The target, a DUF2218 domain-containing protein from Gammaproteobacteria: MTADDKVKPFSLISAMTSEQKESNEFELADAETGLGENVREAIINTPKASMYLQKMCRHFTHRVPAHWNAQRGKVFFDMGWCFMTATEQELKVRCEAHSEAELEEILETLKRHFDRFALKDQLVLSWL

The starting design, an 89-residue minibinder: SEYEREIDEIFSEVFRLVKRGEEVDSDRAIERLKRILRENRDDLPEVIEIIRKFMKLFVRLFSAKELAKVYPLMSRIIRLLREVEDELQ

Modelled complex:
Amino acid sequence: MTADDKVKPFSLISAMTSEQKESNEFELADAETGLGENVREAIINTPKASMYLQKMCRHFTHRVPAHWNAQRGKVFFDMGWCFMTATEQELKVRCEAHSEAELEEILETLKRHFDRFALKDQLVLSWL
Amino acid sequence: SEYEREIDEIFSEVFRLVKRGEEVDSDRAIERLKRILRENRDDLPEVIEIIRKFMKLFVRLFSAKELAKVYPLMSRIIRLLREVEDELQ
Repeated sequence: MTADDKVKPFSLISAMTSEQKESNEFELADAETGLGENVREAIINTPKASMYLQKMCRHFTHRVPAHWNAQRGKVFFDMGWCFMTATEQELKVRCEAHSEAELEEILETLKRHFDRFALKDQLVLSWL
Repeated sequence: SEYEREIDEIFSEVFRLVKRGEEVDSDRAIERLKRILRENRDDLPEVIEIIRKFMKLFVRLFSAKELAKVYPLMSRIIRLLREVEDELQ
């Protein structure tokens, strides 16, 4: 049926090109969680929030899917995901998982890496 | 290439379903990706890289709620690619 050729199926490659033309790199609206009870946050006060956000995302993108800019980051682990935001004074980290045990694995992994990266600044990540 | 088009088709299908709030058939998507990996062993590193590129697109383009919906599929793909890479060693 040649009539079907007039309706192009959606392609992610094409969607990338369109989004590049339209606007900004990230959609903000990530304040809501998908899982409710298996969520944890941390807040770190530092003027280096953006630097640490990018360092964390750059490290993890070698193992798992991640995407970031100077103010926002998303990291998708096997067992859940992590969203980060950075202002001039604050790094906020929000993690979500399907189960409590999986969440704890993500929390431990993020804390271990952040604390190592931030040794010289004497910063530690503490989960709320 | 033919596998790049096939992978695009799989991920595009999932993308549309998630954006519409419809259910994703994770088993079907995984079986199609497994077939592509089996059938293209001469180009396996490239196939893996293309699949990872599409997963990064999902992370970029989906909200937290949408990522939660696609989580079971994405988790299985991460494990599948890790297993395939281990076999290459």

The site has two main parts. Target residues F10, S11, L12, I13 and M16 form a largely hydrophobic patch that meets binder helices 1 and 3. Binder helices 3 and 4 cover a surface of strands and loops bearing target P65, H67, K74, F76, D78, W81 and F83.

All structures and binding outcomes here are computer predictions, not measurements. Each mutant is built on and compared with the current lead, the best design so far, beginning with the starting design. Edits always refer to binder residues.

## Mutant 1: F62L

F62L is expected to reduce affinity. Binder position 62 lies in the loop between helices 3 and 4, and its backbone hydrogen-bonds to target K74 with either side chain. The contacts therefore do not explain the loss, although phenylalanine may support the binder's own structure better.

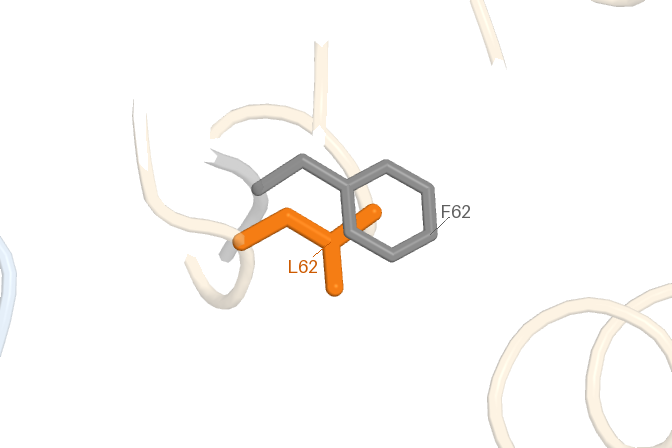
F62L, with no target residue near enough to draw; close-ups show the old side chain in gray, the new one in orange and target residues in blue. Throughout, dashed lines are the polar contacts of just the one model drawn; the text counts only contacts that most of the models share.

## Mutant 2: R60L/L67M

With R60L/L67M, predicted affinity decreases sharply. In the current lead, R60 on helix 3 rests against target H67, while L67 on helix 4 meets target F76 and F83. The mutant cannot be placed reliably on the target, so its contacts are unknown. Flexible methionine may fit the aromatic surface less well, but either edit could be responsible.

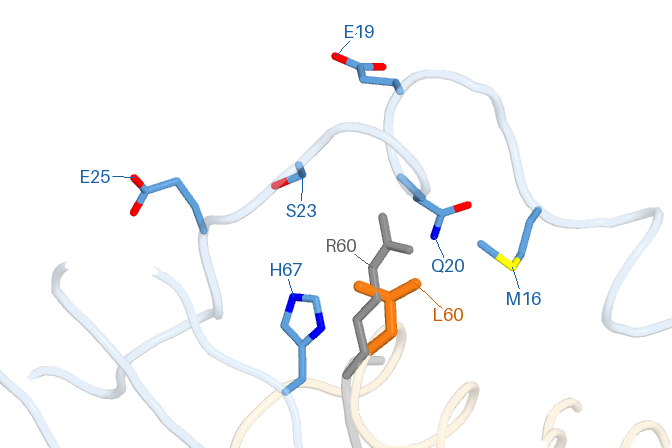
R60L with target M16, E19, Q20, S23, E25 and H67.

## Mutant 3: S12A

S12A is predicted to be harmful. Binder S12, on helix 1, hydrogen-bonds to the backbone of target F10 and L12. The mutant's binding geometry is uncertain, but alanine has no hydroxyl and would plausibly leave those backbone groups without a partner.

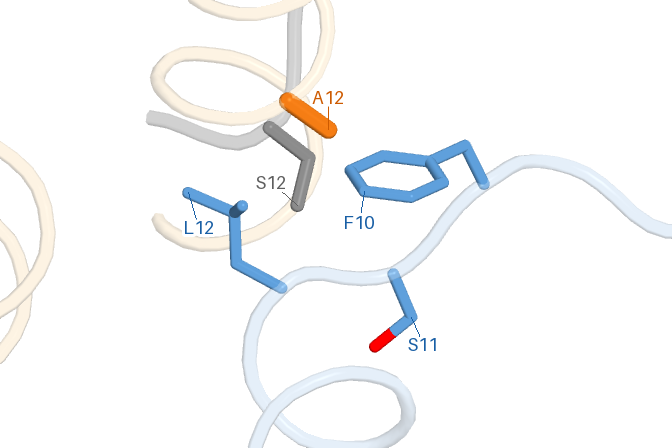
S12A beside target F10, S11 and L12.

## Mutant 4: S12H/Y71K

Predicted affinity decreases for S12H/Y71K. Binder Y71, on helix 4, lies against target F76, W81 and H98 and hydrogen-bonds to the backbone of target D78 and M79. No dependable model of the new contacts emerges. Lysine may sacrifice the ring packing, and histidine may be too bulky to replace binder S12.

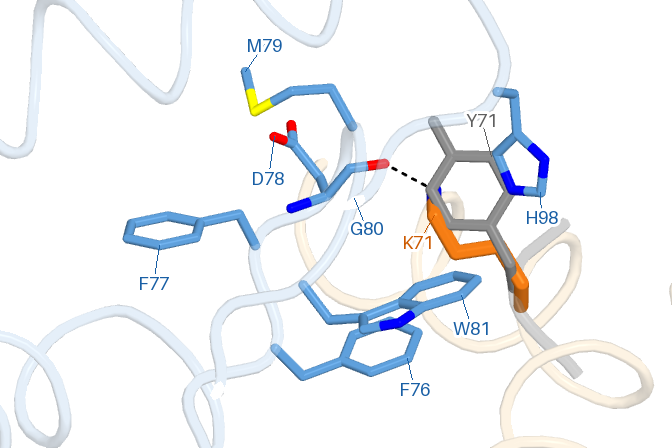
Y71K among target residues F76 through W81 and H98.

## Mutant 5: F58R/S75A

F58R/S75A is expected to reduce affinity greatly. Binder F58, on helix 3, contacts target L12, and binder S75, on helix 4, hydrogen-bonds to the backbone of target D78. How the mutant would sit is unclear. Placing a charge against a hydrophobic patch and removing a hydroxyl are both possible costs.

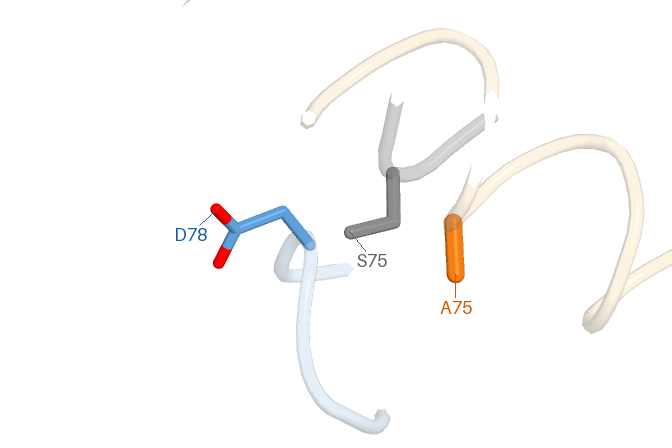
S75A next to target D78.

## Mutant 6: Y71F/I78V

The pair Y71F/I78V is predicted to be harmful. Both edits trim helix 4: binder position 71 loses a hydroxyl able to bond to the target backbone, and binder I78, which touches target P65, F76 and D78, loses a carbon. Either might loosen the fit, but the modelled complex is too uncertain to show how.

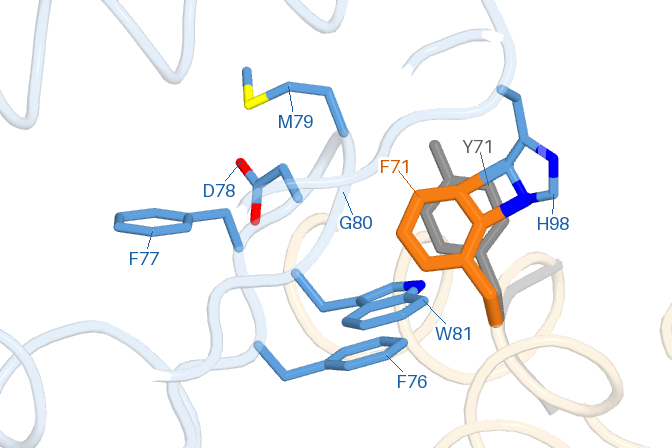
Y71F with target F76 through W81 and H98.

## Mutant 7: F62L/R82Q

F62L/R82Q lowers predicted affinity. Binder R82, on helix 4, forms a salt bridge with target D78 that neutral glutamine cannot reproduce. The new contacts are unresolved, and because F62L is unfavorable alone, this result does not establish that the salt bridge matters.

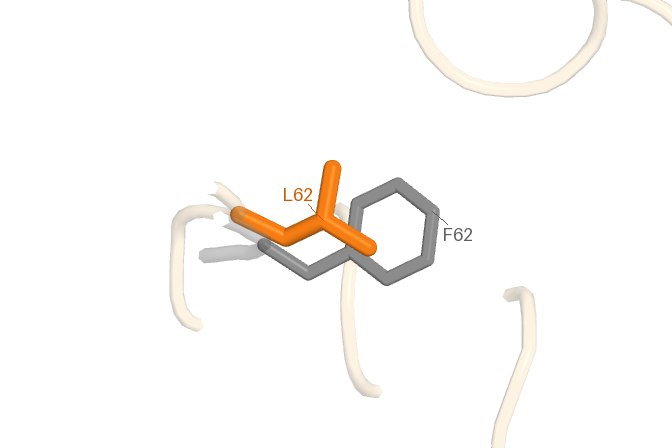
F62L, with no target residue close enough to appear.

## Mutant 8: R16L/R60M

R16L/R60M is expected to enhance affinity. On binder helix 1, L16 keeps the arginine's contact with target F10. Binder M60 likewise stays against target H67, although its backbone hydrogen bond to target K74 is absent from this model. Elsewhere, binder L67 replaces A68 against target W81, and binder K53 leaves target M16.

Uncharged side chains may cover the target's rings without the cost of partly burying a charge, but neither edit is tested alone. Both are carried forward in the current lead.

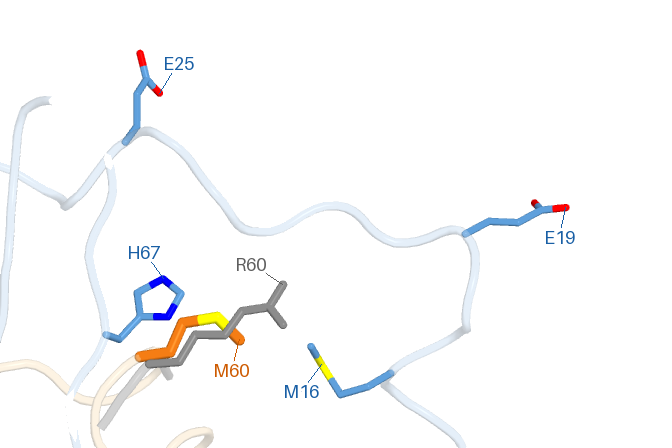
R60M near target M16, E19, E25 and H67.

## Mutant 9: V59E/S75I

Predicted affinity falls steeply with V59E/S75I. Binder V59, on helix 3, nestles among target P65, A66, K74 and F76. The mutant has no trustworthy bound arrangement, but glutamate is probably costly to bury there. Isoleucine also removes the hydroxyl that binder S75 offers to target D78.

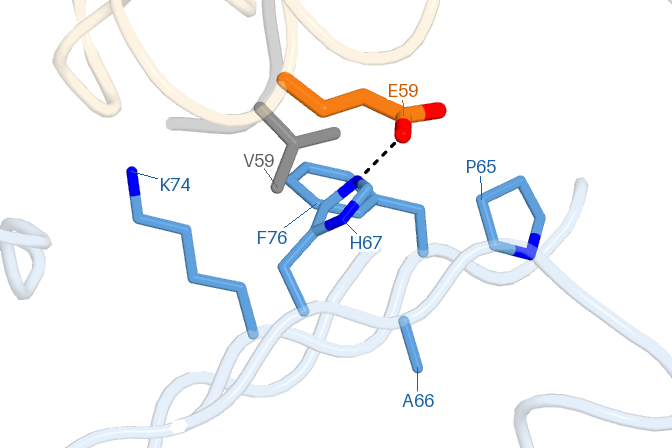
V59E among target P65, A66, H67, K74 and F76.

## Mutant 10: E4F/V59N

E4F/V59N is predicted to be very harmful. Binder E4, on helix 1, contacts target I13, and neither replacement can be located with confidence. Like glutamate, asparagine puts a polar group where binder V59 was packed. The two results suggest a need for a nonpolar side chain, though each includes another edit.

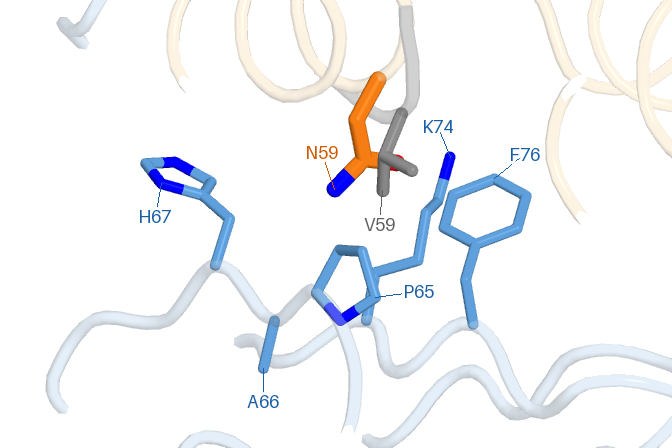
V59N with target P65, A66, H67, K74 and F76.

## Mutant 11: D8S/R82Y

D8S/R82Y is expected to reduce affinity. Binder D8, on helix 1, hydrogen-bonds to target S11 and the backbone of target L12, whereas the shorter serine makes no lasting contact. Nearby, binder E4 and S12 lose contacts too. Binder Y82 gives up the salt bridge to target D78 but leans on target R63 and bonds to its backbone. The loosening of helix 1 seems the likelier cause.

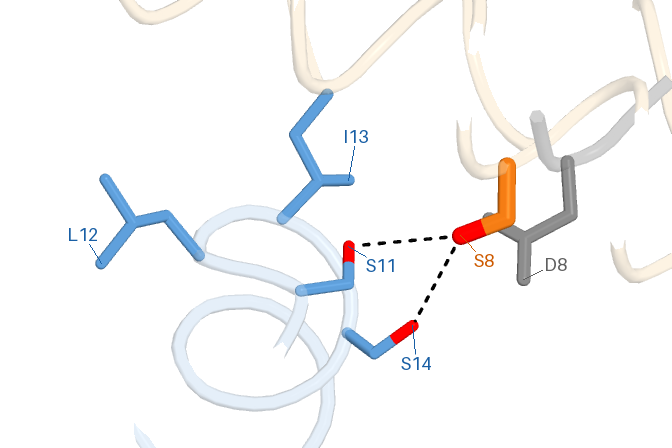
D8S beside target S11, L12, I13 and S14.

## Mutant 12: Y71H

With Y71H, predicted affinity increases. In the current lead, the tyrosine hydrogen-bonds to the backbone of target D78. Histidine retains the packing against target F76, M79, W81 and H98 while bonding to the backbone of target F77, D78 and G80. Its smaller ring, with nitrogens that can donate or accept hydrogen bonds, appears to match this stretch better. Y71H joins the current lead.

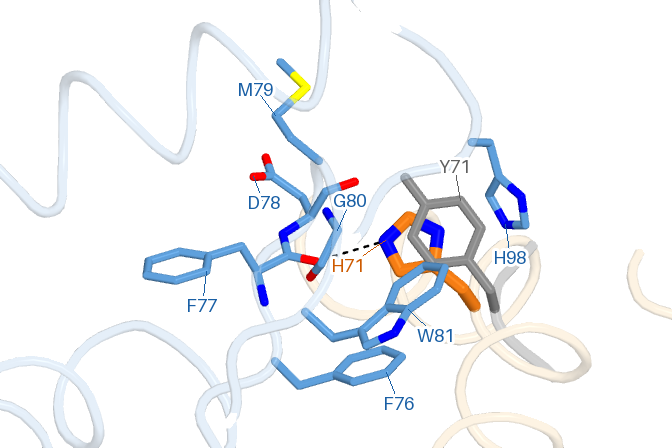
Y71H amid target F76 through W81 and H98.

## Mutant 13: M60V/A64R

M60V/A64R decreases predicted affinity. In the current lead, M60 now reaches target M16, F26 and H67, with backbone hydrogen bonds to target A29 and K74. Valine touches only target K21 and H67, and binder F62 also loses its bond to target K74. On helix 4, binder R64 keeps alanine's contact with target F83 and adds a salt bridge to target E96. The losses around the short, branched valine may outweigh that gain.

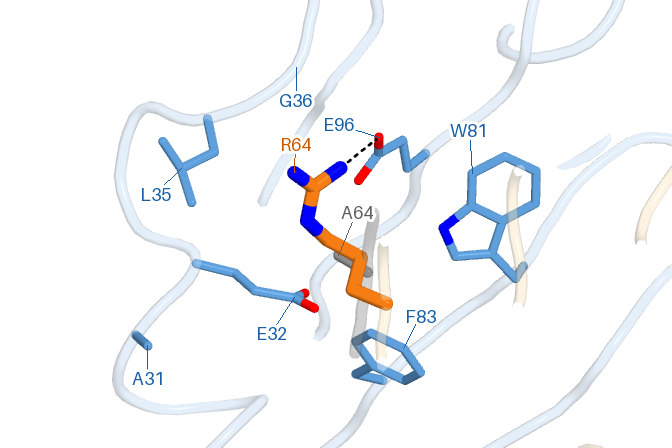
A64R with nearby target residues, including A31, E32, W81, F83 and E96.

## Mutant 14: L67F/R82W

L67F/R82W is expected to enhance affinity greatly. Where leucine contacts target F76 and F83, binder F67 also reaches target K74 and W81. Binder W82 exchanges the salt bridge for packing against target R63 and D78, plus a hydrogen bond to the backbone of that arginine. Binder V70 and I78 also gain contact with target F76.

The large rings probably fill out the interface along helix 4, although their separate contributions are unknown. Both edits enter the current lead.

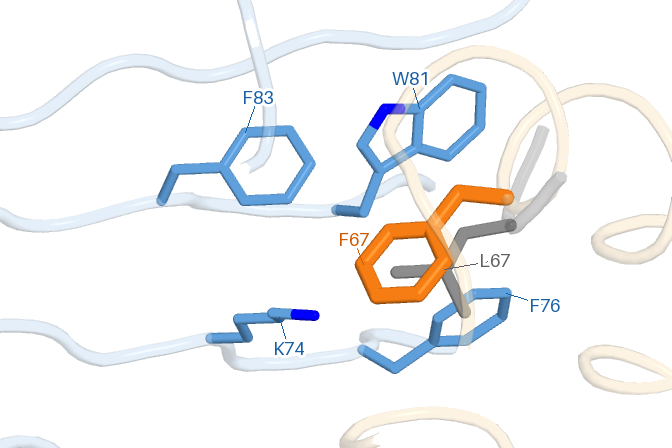
L67F against target K74, F76, W81 and F83.

## Mutant 15: S63D/A64S

S63D/A64S leaves predicted affinity about the same. Binder loop residue S63 has no stable target partner, and aspartate only grazes target E27. Binder S64 keeps alanine's contact with target F83, loses target A31 and hydrogen-bonds to target E96. That bond may do little more than replace bonds to water. Neither edit is kept.

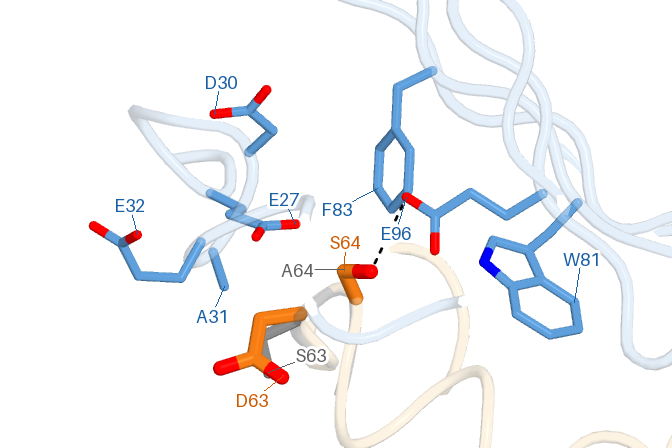
S63D and A64S near target residues including E27, A31, F83 and E96.

## Mutant 16: A64S/S75K

A64S/S75K is predicted to be harmless, with no clear benefit. Binder S64 again bonds to target E96. Binder K75 still touches target D78 but trades serine's hydrogen bond for a salt bridge with target E102, while binder I78 loses contact with target F76. Gains and losses may cancel, and the current lead stands.

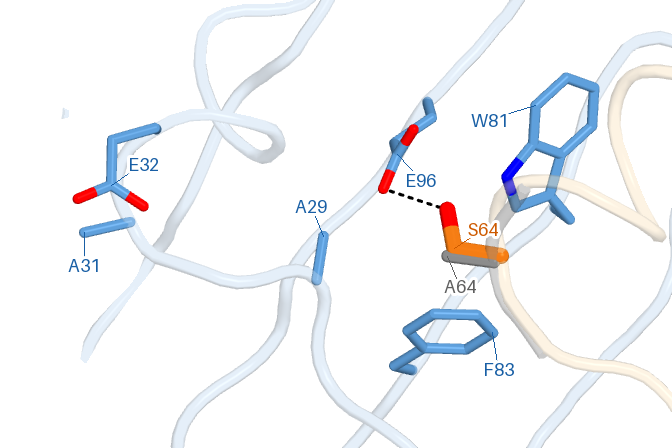
A64S with target A29, A31, E32, W81, F83 and E96.

## What the target wants from a binder

The best design overall is mutant 14, which carries R16L/R60M/L67F/Y71H/R82W and has a much higher predicted affinity than the starting design.

Its sequence: SEYEREIDEIFSEVFLLVKRGEEVDSDRAIERLKRILRENRDDLPEVIEIIRKFMKLFVMLFSAKEFAKVHPLMSRIIRLLWEVEDELQ

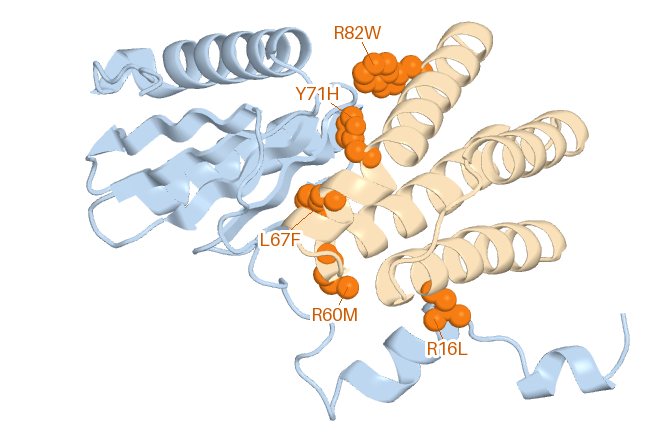
The final complex, with the target in pale blue, the binder in pale orange and side chains that differ from the start as orange spheres.

Along binder helix 4, the predictions favor rings: histidine at 71 to bond with the target backbone, and the pairing of phenylalanine at 67, over target F76, W81 and F83, with tryptophan at 82, beside target R63. On binder helix 3, they favor nonpolar F58, V59 and M60, followed by F62 in the loop. On binder helix 1, they favor D8 and S12 for hydrogen bonding around target S11 and L12, with binder F15 and L16 covering target F10.

The predictions argue against alanine at binder position 12 and leucine at 62. Less directly, since the evidence comes from paired edits, they discourage polar or charged residues at binder positions 58 and 59, shortening D8, leucine or valine at 60, and lysine or phenylalanine at 71. Binder positions 63, 64 and 75 tolerate some polar replacements, but the mutants that add bonds to target E96 or E102 show no gain in predicted affinity.